# Shaping a minibinder against an ACT domain

A methionine sat on a strand at the heart of the site, with a valine and a leucine on the same surface and acidic side chains around them. The target was an ACT domain-containing protein from Planctomycetota, possibly one domain of a longer chain, and the binder was a helical protein of 70 residues.

Target sequence: MSHFLFDKQLSVVLENLPGTLAEVCSSLADAGVNIIALSIADMCDTGELRVVVSNWKRAKAILEERGYDVLESEVIVAEMMNEPGALADIAQRLAKNRVNVEYVYCSASTREGTRQGEVMAVIKVSDTARALDVLNK

Starting binder: SRLLARLERAARGIGDPRVRPLLEFALQAGEQGAPRGALERLRRIVRRATMEDRYRDAAVDYLEEEIRQA

Structure prediction before any mutation:
Amino acid sequence: MSHFLFDKQLSVVLENLPGTLAEVCSSLADAGVNIIALSIADMCDTGELRVVVSNWKRAKAILEERGYDVLESEVIVAEMMNEPGALADIAQRLAKNRVNVEYVYCSASTREGTRQGEVMAVIKVSDTARALDVLNK
Amino acid sequence: SRLLARLERAARGIGDPRVRPLLEFALQAGEQGAPRGALERLRRIVRRATMEDRYRDAAVDYLEEEIRQA
Repeated sequence: MSHFLFDKQLSVVLENLPGTLAEVCSSLADAGVNIIALSIADMCDTGELRVVVSNWKRAKAILEERGYDVLESEVIVAEMMNEPGALADIAQRLAKNRVNVEYVYCSASTREGTRQGEVMAVIKVSDTARALDVLNK
Repeated sequence: SRLLARLERAARGIGDPRVRPLLEFALQAGEQGAPRGALERLRRIVRRATMEDRYRDAAVDYLEEEIRQA
């Protein structure tokens, strides 16, 4: 059964230079912050790192201390069985209810055998509260 | 504000997958009250980016107003 939760995503401006992603990931690891899912979007001459983490307030503080520009966004975290059609069902339910999906990115299970077959999607929508209402029906 | 509404319309109307995230990021930065330095760096990124002038102008005008208020 799928579970839908509210969460915060951090959006971090990255220079398009070698090693920038590694530096951010290392900074979070050094602070004991786990990266649950991430995606990088091209923002013309820069990148936007989108990341969901175990402690977003701590992550934001650490990255800002290191000189990164960091924004917060509301996202939906969908936990579902890793089966054909799982994400399609979610997308169809949102479309039928006219919820605009801005983007989606996924994370495979990091602990095979401890939570069998579940995967996670991060879904950015224009109206998070409405989307959650739709999905929790 | 008129500048916010213009940028919102620009972000909704543009289909370019590289430019749209930049306009949305600029919008979010202003709405969240990002620090002046962050807004100034973002304005520089927008000014240098390859895009149609109408989209660039919408973002720059909005960011300049937010910088003045920061």

No experiment was done: every structure was predicted, and every statement about binding was inferred from those predictions. Each mutant was built on, and compared with, the best design so far, called the reference.

## 1. L22Q

We began on the binder's second helix, where Leu22 lay against the target's Met43 and Cys44. With glutamine there, computed binding went down sharply, and the complex could no longer be placed with confidence. A polar amide was probably a poor substitute for leucine against these sulfur-bearing, largely nonpolar side chains.

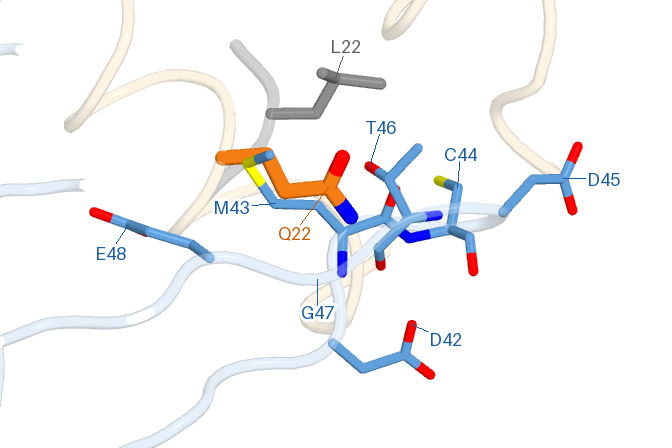
L22Q laid onto the reference pose near the target's Met43 and Cys44, with the old side chain gray, the new one orange and target residues blue. In every panel, a dashed line is a polar contact in that particular model; the discussion ignores those that don't recur across predictions.

## 2. A11R

Ala11, on the binder's first helix, had no lasting contact with the target. Computed binding went down with arginine, and the pose became uncertain. The contacts offered no explanation, though a long, charged side chain may have disturbed the binder's own packing.

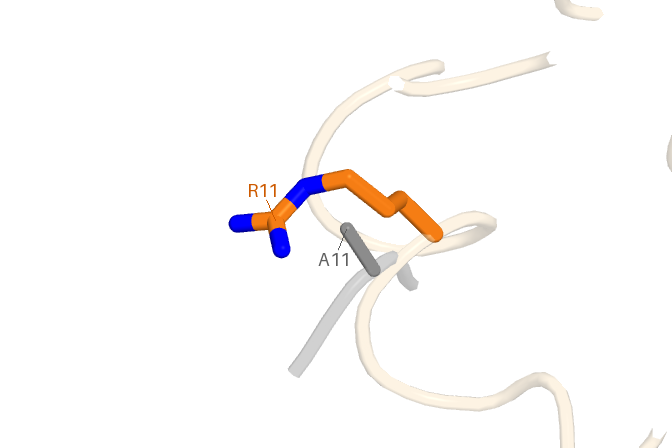
A11R, with no target residue near enough to draw.

## 3. L22K and F25H

This mutant paired a change at the binder's Leu22 with one at Phe25, a helical turn away, whose ring touched the target's Ser11, Val13, Met43, Glu48 and Leu71. Computed binding fell steeply, and no reliable pose emerged. Both changes brought polarity to a greasy patch, so either could have been responsible.

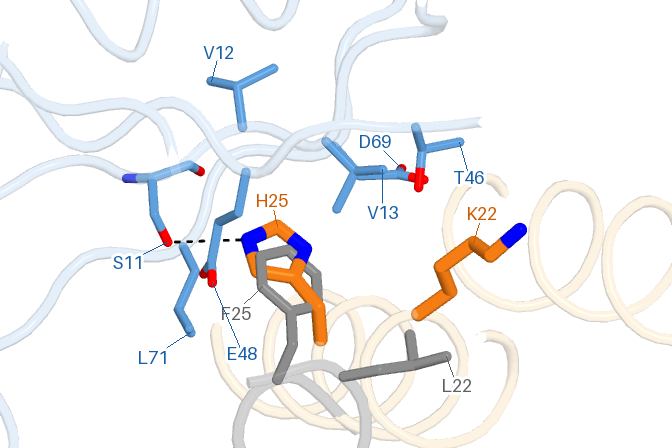
F25H and L22K, with target residues including Ser11, Val13, Glu48 and Leu71.

## 4. F25M and Q32V

Here the binder's Phe25 gave up its ring, and Gln32 became valine. That glutamine, farther along the second helix, rested on the target's Leu71 and Glu72 and hydrogen-bonded to the Glu72 backbone.

The result was a large drop in computed binding, with no settled pose. Methionine lacks the ring's flat surface and valine has no hydrogen-bonding side chain, but the two effects could not be separated.

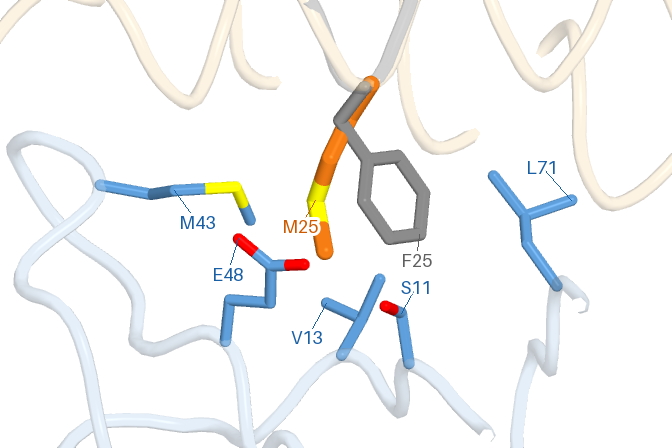
F25M laid onto the reference pose, beside the target's Ser11, Val13, Met43, Glu48 and Leu71.

## 5. R41Y

On the binder's third helix, Arg41 formed a salt bridge with the target's Asp69. Tyrosine sent computed binding far down and left the docking unresolved. As the only change, it suggested that this acidic loop wanted a positive partner, or had no room for a rigid ring.

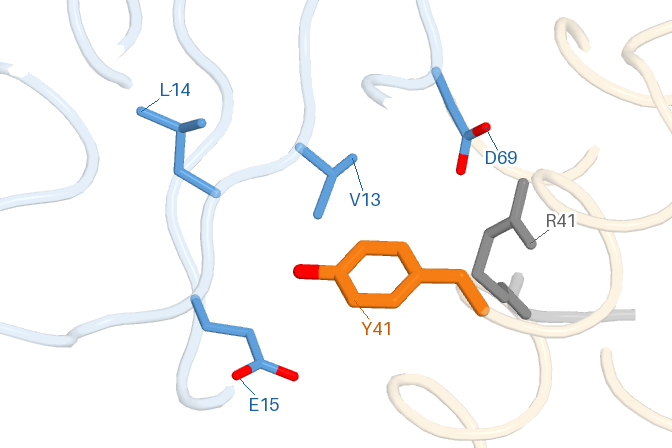
R41Y near the target's Val13, Leu14, Glu15 and Asp69.

## 6. A49V

Ala49, in the loop after the binder's third helix, nestled against the target's Cys44. Computed binding went down heavily with valine, and again no pose was trustworthy. The branched side chain may have crowded the contact or strained the loop.

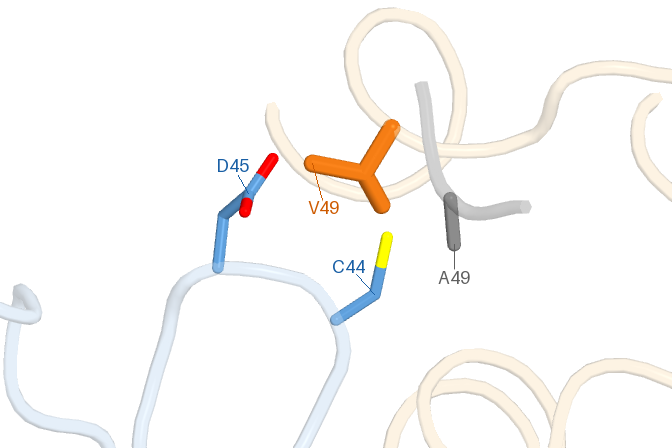
A49V beside the target's Cys44 and Asp45.

## 7. E24Q and E64D

The binder's Glu24, on the second helix, lay close to the like-charged Glu102 of the target, while Glu64, on the fourth, had no regular target contact. Computed binding stayed about level, and neither change was kept.

Neither new residue engaged the target, although the binder's Arg48 gained a salt bridge to the target's Asp45. The apparent repulsion may have cost little to begin with.

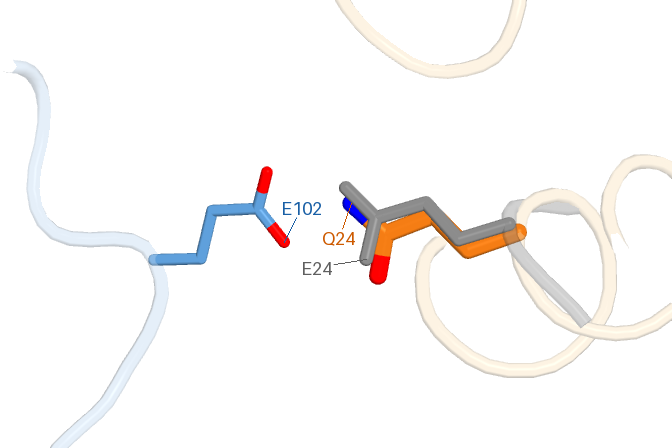
E24Q and the target's Glu102.

## 8. A38R and I45R

Both changes fell on the binder's third helix, where Ala38 touched the target's Asp69 and Ile45 its Thr46. Computed binding went down a long way, and the model found no dependable arrangement. Arginine might seem suited to an acidic neighborhood, but one or both probably demanded too much space. The starting design remained the reference.

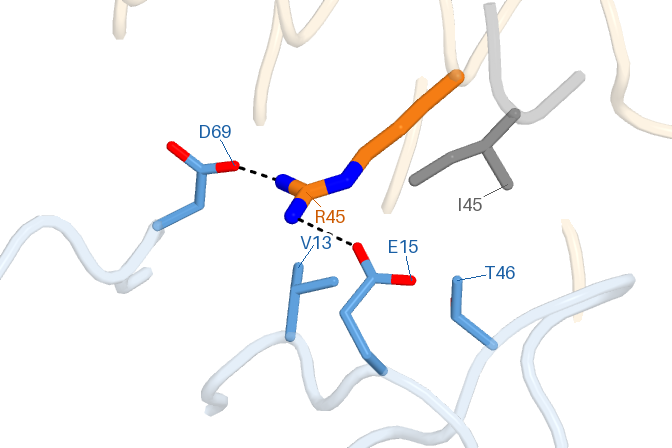
I45R among the target's Val13, Glu15, Thr46 and Asp69.

## 9. E8R and P21V

Glu8, on the binder's first helix, held no steady target contact, and Pro21, on the second, only grazed the target's Asp42, Met43, Glu48 and Arg50. Computed binding went up, and this mutant became the reference.

The binder's Val21 now settled onto the target's Ala41 and Met43, while Arg8 stayed clear of the interface. The gain came even though the binder's Arg18 lost its salt bridge to the target's Asp42 and a hydrogen bond to the Cys44 backbone. Better nonpolar packing was a plausible cause, but a contribution from E8R could not be excluded.

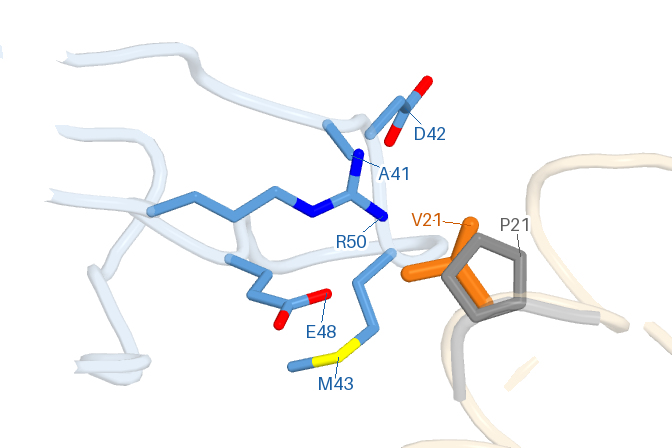
P21V with the target's Ala41, Asp42, Met43, Glu48 and Arg50.

## 10. A34L

Ala34, in the loop following the binder's second helix, just brushed the target's Leu71. Leucine raised computed binding and was carried forward into the reference.

The longer side chain reached Leu71 properly, probably covering more of its hydrophobic surface. Neighbors adjusted too: the binder's Gln28 came onto Leu71 as Ala29 left it, and its Phe25 reached the target's Val12. The binder's Arg48 paired with the target's Glu15, while its Leu22 and Ile45 let go of the target's Cys44 and Thr46, respectively.

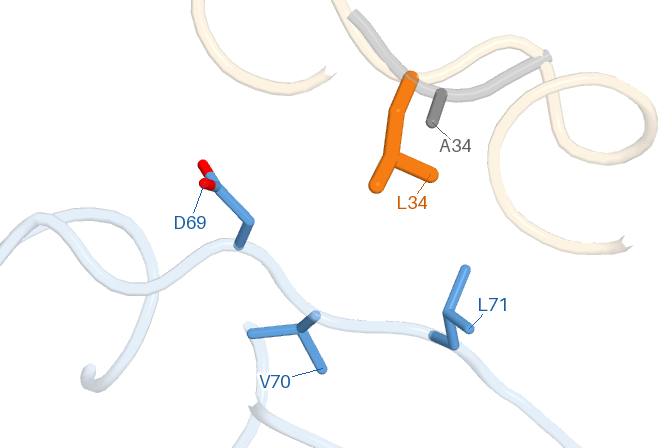
A34L beside the target's Asp69, Val70 and Leu71.

## 11. V21S and Q32R

The binder's Val21 covered the target's Ala41 and Met43, and its Gln32 touched Leu71 and bonded to the Glu72 backbone. Replacing both drove computed binding sharply down.

Arg32 preserved the glutamine's contacts, whereas Ser21 kept Met43 but lost Ala41. That cast suspicion on the small, polar serine, without clearing the arginine.

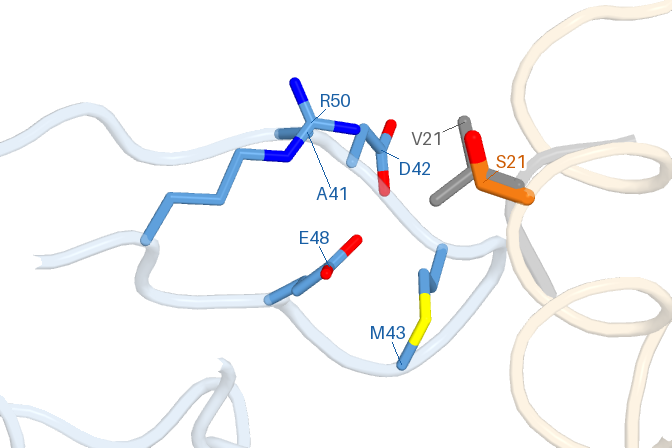
V21S with the target's Ala41, Asp42, Met43, Glu48 and Arg50.

## 12. L4E and I14T

Neither Leu4, on the binder's first helix, nor Ile14, in the loop after it, consistently touched the target. Computed binding went up, and both changes entered the reference.

The new residues also stayed off the target. Elsewhere, the binder's Thr50 gained hydrogen bonds to the target's Asp45, including a backbone bond, while its Arg48 parted from the target's Glu15 and its Ala49 loosened from Cys44. A subtle shift in the binder's fold was possible, but the contacts did not reveal how either change acted.

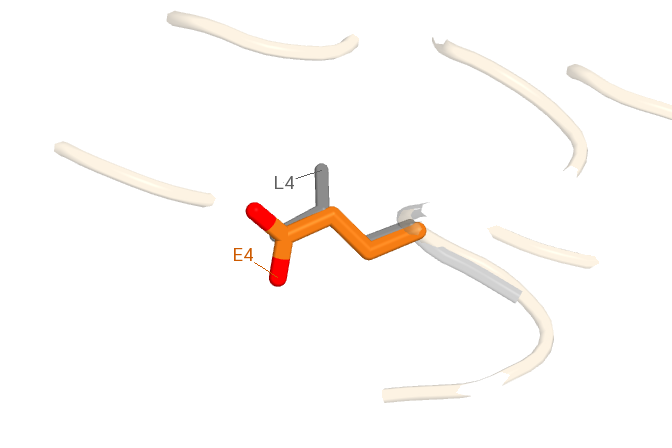
L4E, with no target residue close enough to show.

## 13. A38T

We returned to the binder's Ala38, which sat against the target's Asp69. With threonine, computed binding dropped markedly.

Thr38 kept that contact and even added a hydrogen bond to Asp69. However, the binder's Ile45 moved from the target's Val13 to Thr46, and its Thr50 lost the bonds to Asp45. Extra bulk may have nudged the third helix out of place, which would also fit the earlier mutant with arginine here.

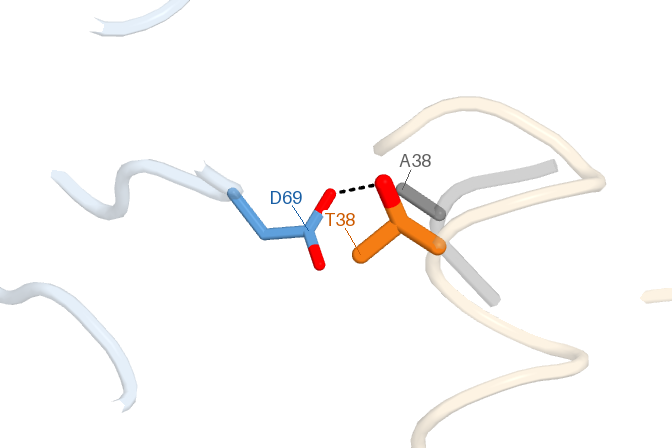
A38T and the target's Asp69.

## 14. V21L and Q32V

This pair lengthened the binder's Val21, on the target's Ala41 and Met43, and shortened Gln32, on Leu71 and Glu72. Down went computed binding, by a wide margin.

Leu21 held Met43 but not Ala41. Val32 scarcely reached Leu71 and made no bond to the Glu72 backbone. Both ends of the helix thus seemed to fit less well, and a restored salt bridge from the binder's Arg18 to the target's Asp42 did not compensate.

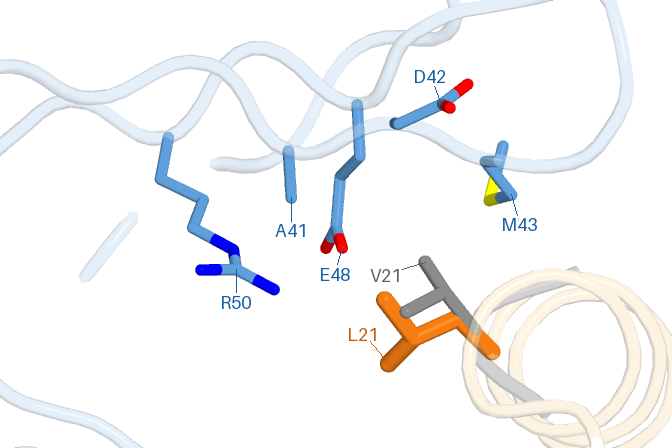
V21L with the target's Ala41, Asp42, Met43, Glu48 and Arg50.

## 15. F25Y

In the reference, the binder's Phe25 lay among the target's Val13, Met43, Glu48 and Leu71. Adding a hydroxyl left computed binding essentially unchanged, so phenylalanine stayed.

Tyr25 touched the same residues, though the binder's Gln28 slipped off Leu71. The shared aromatic ring probably did the work, with the hydroxyl merely tolerated.

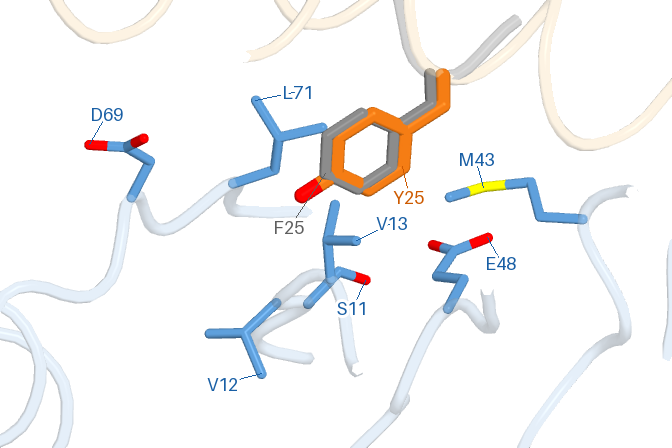
F25Y among target residues including Val13, Met43, Glu48 and Leu71.

## 16. F25E and I45Q

The binder's Phe25 and Ile45 both leaned on the target's Val13, with the ring also spanning Met43, Glu48 and Leu71. Computed binding plunged, and no credible pose remained. Together the changes removed hydrophobic cover from Val13, and the new glutamate may also have repelled the target's Glu48.

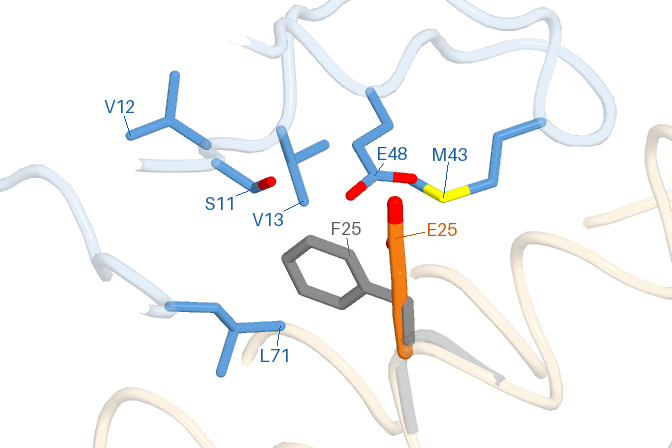
F25E laid onto the reference pose, near the target's Val13, Met43, Glu48 and Leu71.

## 17. R18V and L34R

Arg18, early in the binder's second helix, rested on the target's Asp42 and Cys44, while Leu34 covered Leu71. This mutant showed a large fall in computed binding.

The whole pose shifted. Val18 met the target's Met43, Arg34 paired with its Asp69, and the binder's Arg20 formed a salt bridge to the target's Glu102. Meanwhile, the binder's Val21 left Ala41 and Met43. The new charge pairs apparently could not replace the original packing, though which change caused the move was unclear.

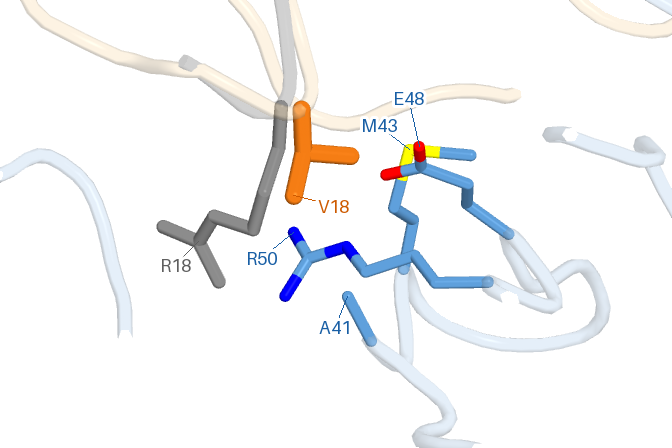
R18V with the old binder laid onto the new pose, near the target's Ala41, Met43, Glu48 and Arg50.

## 18. V21R and A49N

The binder's Val21 sat on the target's Ala41 and Met43, and its Ala49 now only skimmed Cys44 and Asp45. Computed binding went down substantially.

Asn49 made closer contact with Cys44 and Asp45. Arg21 kept Met43 and formed a salt bridge with the target's Glu48, but it lost Ala41 and approached the target's positive Arg50. That repulsion may have offset the new attraction, and crowding by the asparagine was also possible.

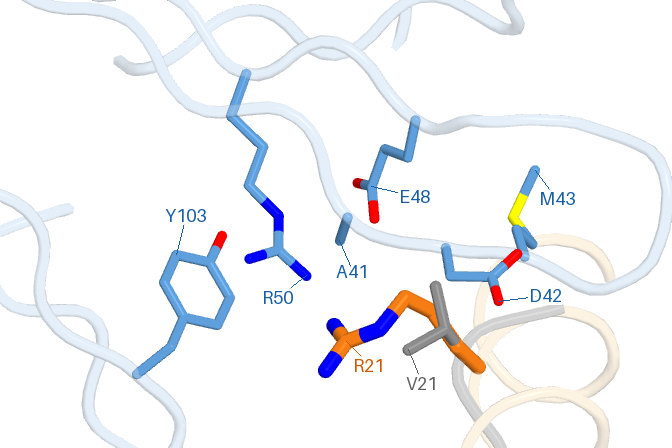
V21R among target residues including Ala41, Met43, Glu48 and Arg50.

## What this target wanted

The best design was mutant 12, carrying L4E, E8R, I14T, P21V and A34L. Its computed binding was far above that of the start, and its interface was predicted with confidence.

Final binder: SRLEARLRRAARGTGDPRVRVLLEFALQAGEQGLPRGALERLRRIVRRATMEDRYRDAAVDYLEEEIRQA

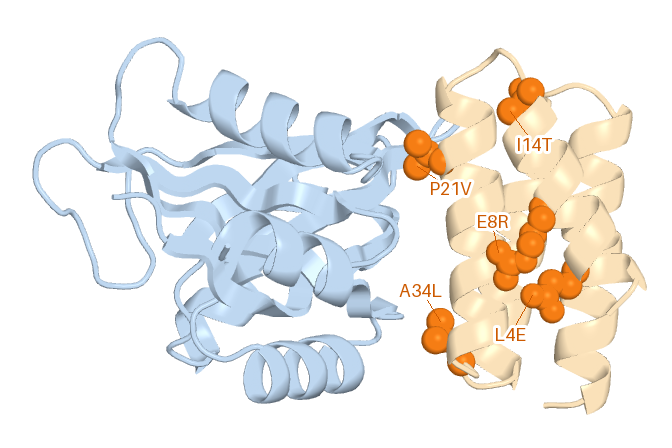
The final complex, with the target pale blue, the binder pale orange and side chains that differed from the start as orange spheres.

The predictions favored a nonpolar face on the binder's second helix, gathered around the target's Met43. That meant leucine at 22 and an aromatic ring, phenylalanine or tyrosine, at 25. Valine suited 21, where serine, leucine and arginine each missed the target's Ala41, although every change there came with a partner.

Around the target's Leu71, the models favored leucine at binder position 34 and retained glutamine at 32, which reached the Glu72 backbone. Beside the target's Asp69, they preferred a small alanine at 38 and arginine at 41. The binder's Ile45 covered the target's Val13, alanine fared better than valine at 49, and the binder's Thr50 bonded to the target's Asp45.

The predictions argued against polar or charged residues in the hydrophobic center, and against added bulk at binder positions 38 and 49. New hydrogen bonds and salt bridges did not raise computed binding when existing packing was lost along the way.